A tryptophan on a β-strand marks this site on the molybdenum cofactor biosynthesis protein MoaE from Methanocrinis. Near it lie a tyrosine, a second tryptophan and a glutamate-rich helix. The binder is a 73-residue minibinder. All structures and outcomes here are computed predictions, and none has been tested by experiment.

Target sequence: MTGEDPYPPRRQVLIAEEGFSMDEAIEAVKRDDAGAVVAFIGTVRDDGIDSLHLETYKEAAEEELLAIREEALARFGLLEAVVIHRSGRLRIGDEIVIVACSAAHRREAFDGCRYILEELKRRASIWKKEVGPAGERWLEVGGDPAQARPGEERSHEERDGLEAG

Starting binder: RRRIDVNSLGDVAELDENGTFYFSVNGREYELSSDKSTEEALKILRVVIFLLRRGYVPSPTEPMRFRLRLLSQ

Predicted starting complex, target first:
Amino acid sequence: MTGEDPYPPRRQVLIAEEGFSMDEAIEAVKRDDAGAVVAFIGTVRDDGIDSLHLETYKEAAEEELLAIREEALARFGLLEAVVIHRSGRLRIGDEIVIVACSAAHRREAFDGCRYILEELKRRASIWKKEVGPAGERWLEVGGDPAQARPGEERSHEERDGLEAG
Amino acid sequence: RRRIDVNSLGDVAELDENGTFYFSVNGREYELSSDKSTEEALKILRVVIFLLRRGYVPSPTEPMRFRLRLLSQ
């Protein structure tokens, strides 16, 4: 017993400080009137790092994820959607996020899942730190170290920390 | 100088050419700046508004670097 609610409510969105159950997320979106379930699972890739640290303000991030979920439900006519994102320290292969969507047909489920994933990566207030033999570095939107600051002139469209970096 | 939507919850700000955001929370006027890209600074602004609305004093962290100044009430 973790000391949490013994009758946890259905969670539409969650920042999970511990691991999460992919099976429970998928079951939460299944419905008798759904012909399709699409799930995306992100995992920590071995990019020469030892671990990935995820920082967030849990309640703020959950509010953002909920808004993104509600947009997807309305835009694509999804029947259900669940978004669970980890926080804390993760190792290679650990699950970072699941985005699970159900819909009457597969097109809507795929589109809704893609929308939620792309929007959470752009909008969610979750910061990623890579930790490895070369030290630590925080990733920014797009996955690259930022070269520009707020207020700096952005005369080049290309700012690619992976390439220039 | 230009109006931006901070989030889909109706929060708005003005962004000037220097990358400074101007916004109101609970009847108070603020400015926020950061050495981060505009997109990253917008993520920071969302958290700052969330905290200010709830009466907390936002503090910078290593990934969330910003300066916040109360302009007026």

The binder's first helix lies across the target's Trp127 and Tyr57 and reaches the target helix bearing Glu59, Ala60 and Glu63. A binder loop at positions 62 to 64 covers the target's Tyr57, Trp127 and Trp138. Each step mutates the working design, meaning the best so far, and is compared with it.

## Step 1: positions 47 and 50

With threonine in place of Val47 and leucine in place of Phe50, both on the binder's helix, predicted binding is about equivalent to that of the starting design. Thr47 keeps valine's packing against the target's Tyr57 and Trp127, and adds packing and a hydrogen bond with Ser125. Leu50 still meets the target's Ala60 and Glu63 but trades Glu59 for Glu64 as the pose shifts. Threonine's valine-like shape may explain why it is tolerated. Neither mutation is kept.

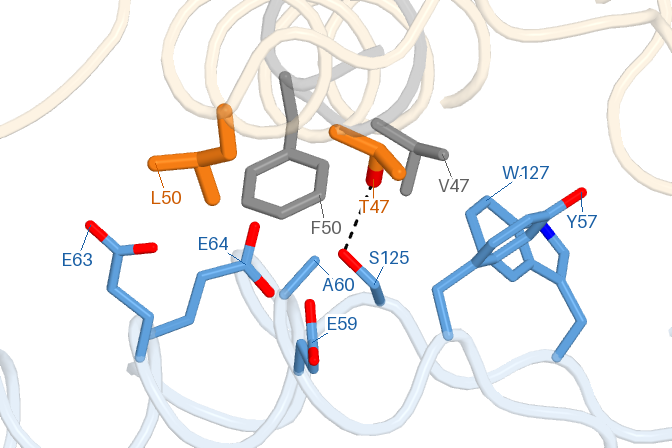
Threonine in place of Val47 and leucine in place of Phe50 near the target's Tyr57, Glu63, Ser125 and Trp127, with old side chains gray, new ones orange and target residues blue. Only one of the repeated predictions is pictured each time, with dashes for its possible hydrogen bonds; the description keeps to bonds found in a majority of the models.

## Step 2: positions 9 and 50

The predicted affinity conferred by arginine in place of Leu9, in a binder loop, and tryptophan in place of Phe50 exceeds that of the working design. Like phenylalanine, Trp50 rests on the target's Glu59 and Ala60, but it hydrogen-bonds to Glu63 where phenylalanine only packed. An aromatic ring with an NH donor plausibly suits this acidic helix. Arg9 only grazes the target's Glu63, on which leucine packed. The pose moves, and the binder's Lys36 loses its salt bridge to the target's Glu140. Both mutations are carried forward, their separate contributions unknown.

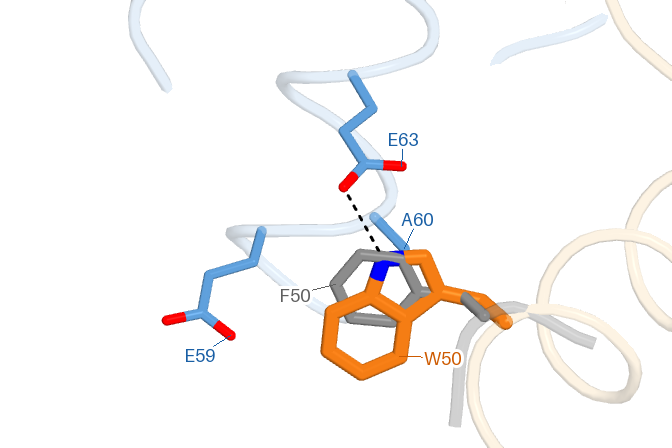
Tryptophan in place of Phe50, with the target's Glu59, Ala60 and Glu63.

## Step 3: position 40

Glycine in place of Glu40, on the binder's helix, is expected to weaken binding. The glutamate hydrogen-bonds to the target's Trp127 and the backbone of Val141, and packs on Glu140; glycine merely brushes Val141. The binder's Lys43 also loses its hydrogen bond to the backbone of the target's Ile126, though it gains contact with Ala124. The lost side chain and glycine's poor helix propensity may both contribute. Glu40 stays.

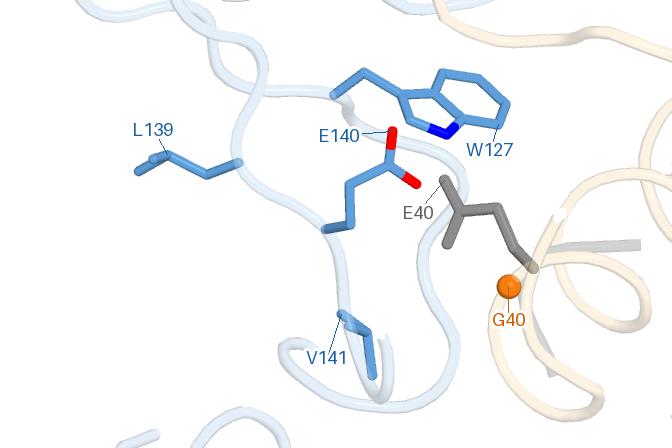
Glycine in place of Glu40, with the target's Trp127, Glu140 and Val141.

## Step 4: positions 56 and 63

With glutamate in place of Tyr56 and phenylalanine in place of Pro63, both in binder loop positions, predicted binding is better than in the working design. Position 56 makes no lasting target contact in either form. Phe63 retains proline's packing on the target's Trp127 and Trp138, extends it to Glu55 and Tyr57, and forms a hydrogen bond to Trp127 through its own backbone. A larger ring suits this aromatic cluster, and phenylalanine has the backbone NH that proline lacks, making it the likelier contributor, although it is not tested alone. The binder's Lys36 regains its salt bridge, while its Arg54 loses one to the target's Glu63. Both mutations join the working design.

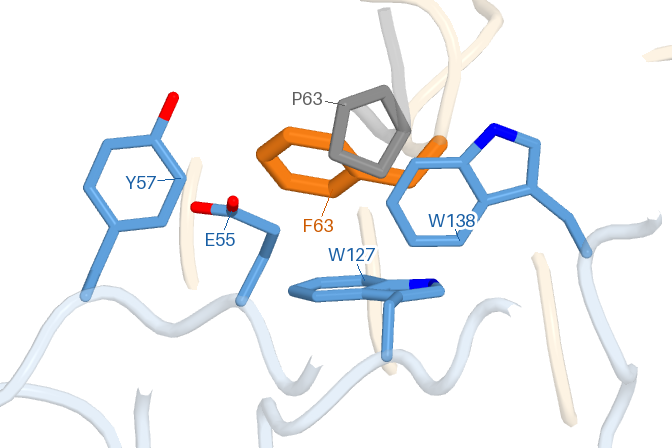
Phenylalanine in place of Pro63, with the target's Glu55, Tyr57, Trp127 and Trp138.

## Step 5: position 44

The predicted affinity conferred by valine in place of Ile44 roughly equals that of the working design. Either side chain on the binder's helix only skims the target's Trp127. The pose nevertheless shifts, costing the binder's Glu40 its hydrogen bond to Trp127 and its Lys43 the contacts with Ile126 and Trp127. The contacts do not explain why this is tolerated, and it suggests that those hydrogen bonds alone do not account for step 3. Ile44 is retained.

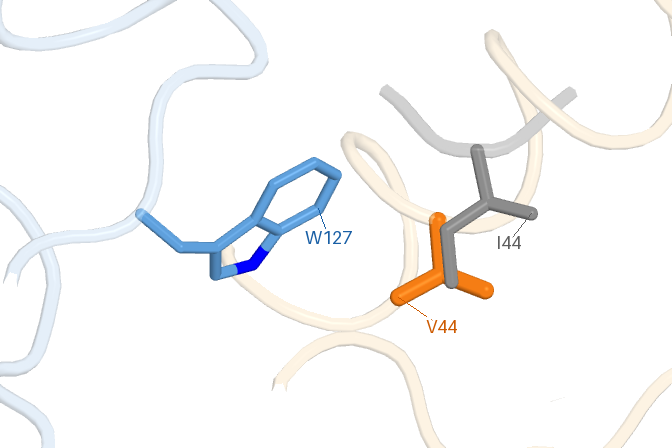
Valine in place of Ile44, with the target's Trp127.

## Step 6: positions 46 and 62

Methionine in place of Arg46, on the binder's helix, and lysine in place of Glu62, in its loop, are together expected to weaken binding. Arg46 packs on the target's Glu64 and Arg123 and, despite the like charge, hydrogen-bonds to the Arg123 backbone. Methionine, which has no side-chain donor, keeps only the Arg123 packing. Lys62 largely gives up the glutamate's contact with the target's Trp138. In the shifted pose, the binder gains a salt bridge from Arg9 to the target's Glu64 and packing from Glu40 to Val141, apparently too little to compensate. Either mutation could be responsible, and both are dropped.

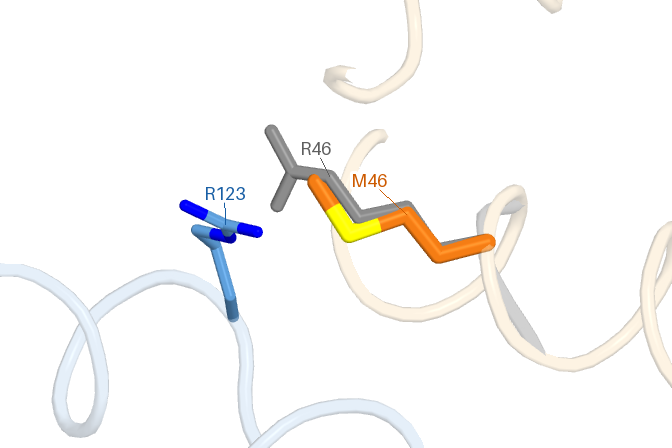
Methionine in place of Arg46 near the target's Arg123, with the old binder laid onto the new pose.

## Step 7: position 39

With histidine in place of Glu39, on the binder's helix, predicted binding is about level with the working design. Histidine keeps the packing on the target's Arg122 but not that on Val141. The binder's Lys43 also leaves Val141, and the Lys36 salt bridge breaks again. These contacts appear to matter little, and Glu39 remains.

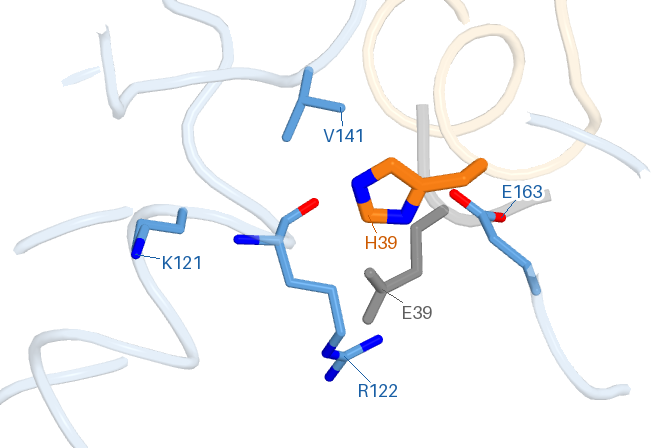
Histidine in place of Glu39, with the target's Arg122 and Val141.

## Step 8: position 51

The predicted affinity conferred by histidine in place of Leu51 trails that of the working design. Both residues pack on the target's Tyr57 from the binder's helix. The only contact lost is between the binder's Lys43 and the target's Val141, a loss tolerated in step 7, so the contacts explain little. A polar imidazole may simply cover the tyrosine ring less favorably than leucine, which is kept.

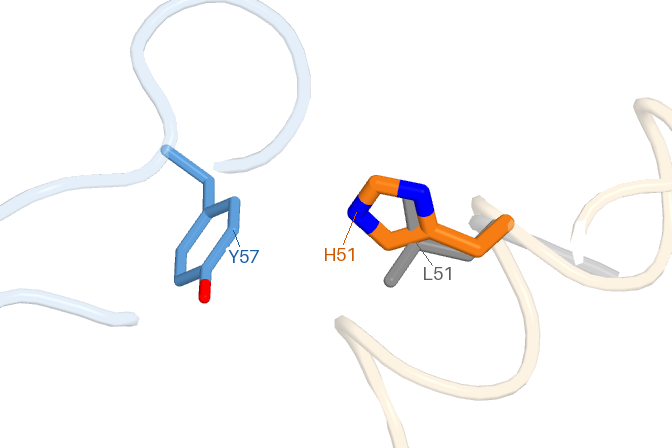
Histidine in place of Leu51 near the target's Tyr57, with the old binder laid onto the new pose.

## Step 9: positions 9 and 65

Valine in place of Arg9 and tryptophan in place of Arg65, both in binder loops, are expected to weaken binding. In the working design, Arg9 now forms a salt bridge with the target's Glu63, whereas valine holds no stable contact. Trp65 reaches the target's Glu158, where arginine had no regular partner. As the pose shifts, the binder's Trp50 packs on the target's Glu63, and its Arg46 approaches the like-charged Arg122. Removing a positive charge beside the acidic helix is a plausible cause, though not an isolated one. Both arginines stay.

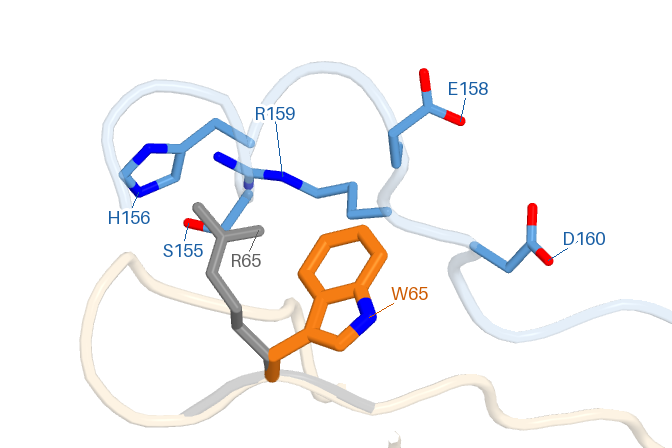
Tryptophan in place of Arg65 near the target's His156, Glu158 and Arg159, with the old binder laid onto the new pose.

## Step 10: position 61

With valine in place of Thr61, in a binder loop, predicted binding is comparable to that of the working design. The pose moves, but these similarly shaped residues both make only glancing contact with the target's Tyr57, so the hydroxyl seems unimportant. The mutation is not adopted.

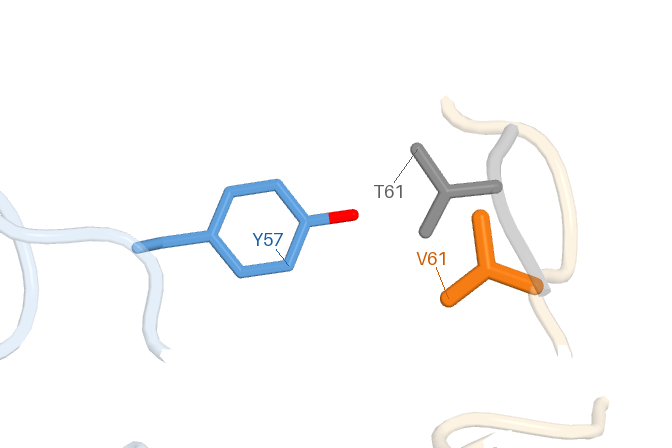
Valine in place of Thr61, with the target's Tyr57.

## Step 11: positions 35 and 47

The predicted affinity conferred by threonine in place of Asp35 and lysine in place of Val47 falls far below that of the working design. No reliable pose emerges, so new contacts cannot be assigned. Beforehand, the binder's loop residue Asp35 has no persistent target contact, while Val47 sits against the target's Tyr57 and Trp127. A long, charged side chain in that compact nonpolar space is the likelier cause, although the pair is not separated. Both are discarded.

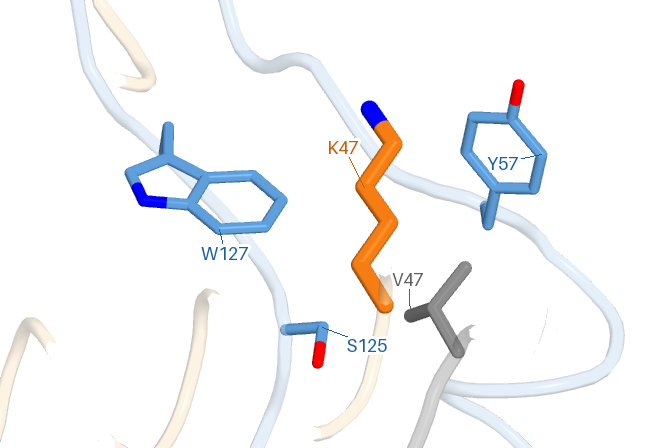
Lysine in place of Val47, with the target's Tyr57, Ser125 and Trp127.

## Step 12: positions 40 and 62

Tyrosine in place of Glu40 and threonine in place of Glu62 are expected to weaken binding. Tyr40 packs on the target's Trp127 and Glu140 but lacks glutamate's hydrogen bonds to Trp127 and the Val141 backbone. Thr62 hardly reaches the target's Trp138. The pose shifts, and the binder loses the Phe63 backbone hydrogen bond and the Lys36 salt bridge, while its Arg46 nears the target's Arg122. New hydrogen bonds, from the binder's Ser37 to Glu140 and its Lys43 to the Ala124 backbone, seem not to offset this. Both glutamates are retained.

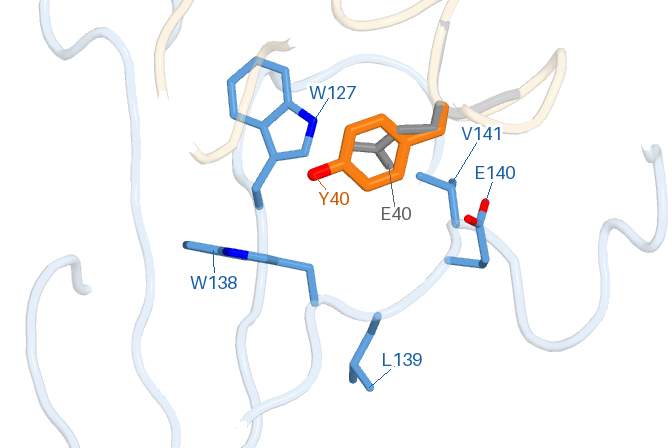
Tyrosine in place of Glu40 near the target's Trp127, Glu140 and Val141, with the old binder laid onto the new pose.

## Step 13: position 43

With methionine in place of Lys43, on the binder's helix, predicted binding is better than in the working design. Lysine packs on the target's Trp127 and Val141 and hydrogen-bonds to the Ile126 backbone. Methionine gives up that bond but spreads its packing to Ser125 and Ile126, and its own backbone hydrogen-bonds to Ser125. A flexible, uncharged chain probably fits this largely nonpolar groove without the cost of burying a charge. In the adjusted pose, the binder's Ser8 hydrogen-bonds to the target's Glu64 and Arg123, its Glu40 packs on Val141, and its Lys36 salt bridge is lost. Met43 is carried forward.

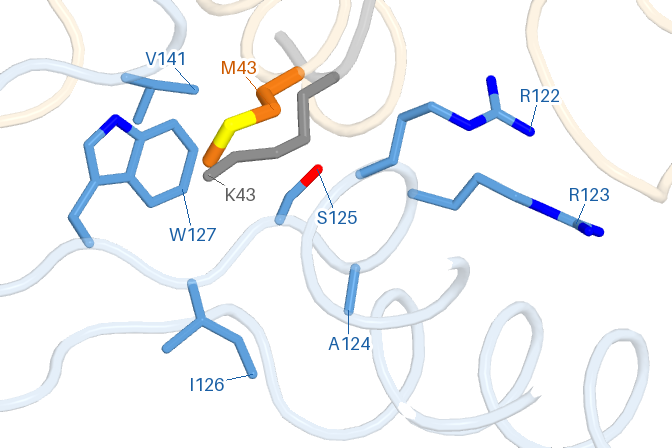
Methionine in place of Lys43, with the target's Ser125, Ile126, Trp127 and Val141.

## Step 14: positions 33 and 67

The predicted affinity conferred by threonine in place of Ser33 and glutamate in place of Arg67 about equals that of the working design. Both positions lie on binder strands without sustained target contact before or after, which probably explains why even a charge reversal passes unnoticed. Neither mutation is kept.

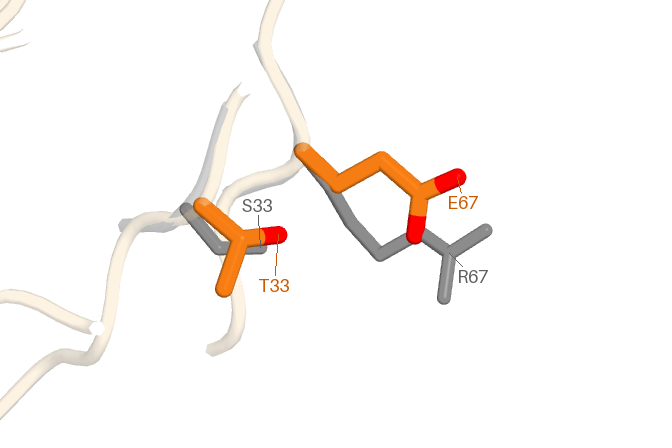
Threonine in place of Ser33 and glutamate in place of Arg67, with no target residue close enough to be drawn.

## Step 15: positions 43 and 46

Isoleucine in place of Met43 and tyrosine in place of Arg46 are expected to weaken binding. Ile43 still packs on the target's Ser125, Trp127 and Val141 and adds Arg123, but loses Ile126 and the hydrogen bond to Ser125. Arg46 hydrogen-bonds to the backbone of the target's Arg122 and Arg123; tyrosine instead packs on Ala60 and Glu64 and hydrogen-bonds to their backbone and to Glu63. The pose shifts, the binder's Ser8 loses its hydrogen bonds, and its Glu40 approaches the like-charged target Glu140, although its Arg54 gains a salt bridge to Glu59. Isoleucine's branching, the lost arginine or both may be responsible. The working design is unchanged.

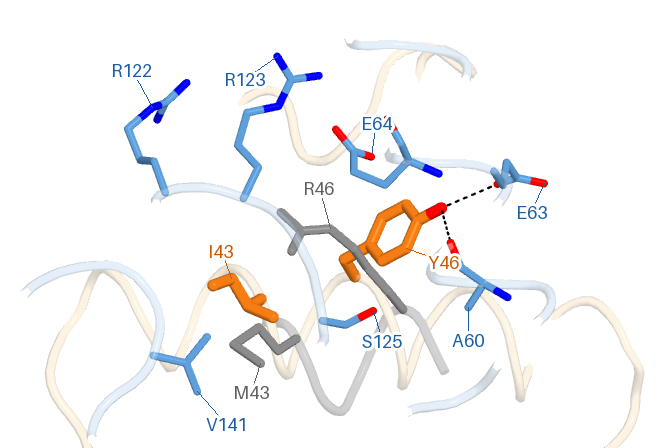
Isoleucine in place of Met43 and tyrosine in place of Arg46, with the target's Ala60, Glu63, Glu64, Arg122, Arg123 and Ser125.

## Step 16: positions 47 and 63

With arginine in place of Val47 and tryptophan in place of Phe63, predicted binding is far worse than in the working design, and the complex cannot be modelled with confidence. Both original binder residues pack on the target's Tyr57 and Trp127. Arginine repeats the long, positive side chain tried at position 47 in step 11, which points to that position, though tryptophan could also crowd the aromatic cluster. Neither mutation is adopted.

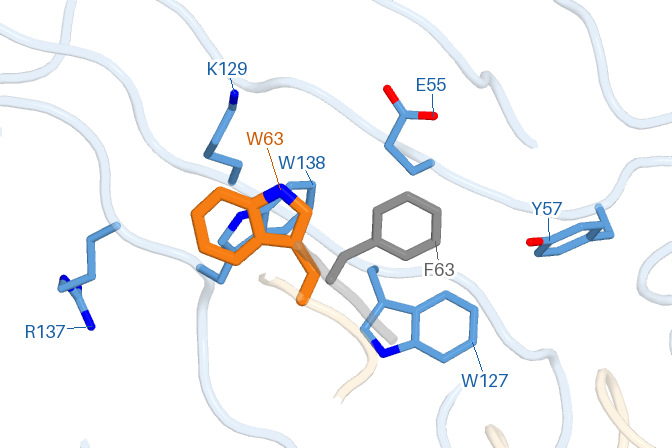
Tryptophan in place of Phe63 near the target's Tyr57, Trp127 and Trp138, with the variant laid onto the earlier design's pose.

## The resulting design

The best design is that of step 13, which differs from the start by Arg9, Met43, Trp50, Glu56 and Phe63. Its interface is modelled with confidence, and its predicted binding is far better than that of the starting design.

Final binder: RRRIDVNSRGDVAELDENGTFYFSVNGREYELSSDKSTEEALMILRVVIWLLRRGEVPSPTEFMRFRLRLLSQ

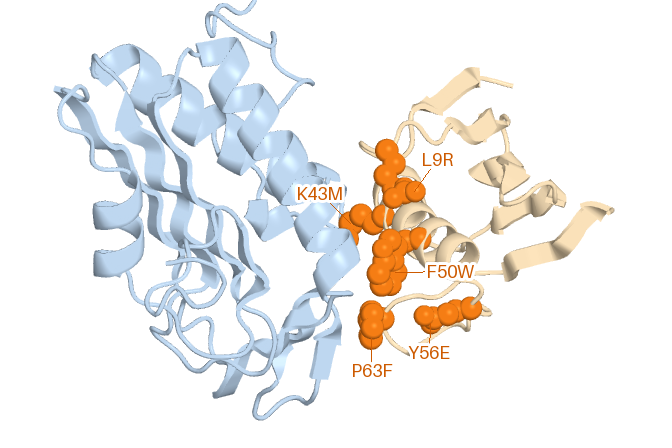
The whole final complex, with the target pale blue, the binder pale orange and the side chains that differ from the start as orange spheres.

## What the predictions favor

The predictions favor nonpolar cover over the target's Tyr57 and Trp127. The binder supplies it with a compact Val47, an aliphatic Leu51, Met64, and Phe63, whose ring also reaches the target's Trp138. At binder position 43, methionine is preferred to lysine along the target's Ser125 to Trp127 and Val141.

Around this center, the favored designs place Trp50 and Arg9 by the target's acidic helix, with Ser8 hydrogen-bonding to the target's Glu64 and Arg123. They retain the binder's Glu40 as a hydrogen-bond acceptor for Trp127, its Arg46 as a donor to the backbone of Arg122 and Arg123, and its Glu62 against Trp138. The evidence for positions 9, 46, 50, 62 and 63 comes only from paired mutations.

The predictions disfavor glycine at binder position 40, histidine at 51 and, most strongly, variants carrying a long, positively charged side chain at 47. The substitutions tried at binder positions 33, 39, 44, 61 and 67 make little predicted difference.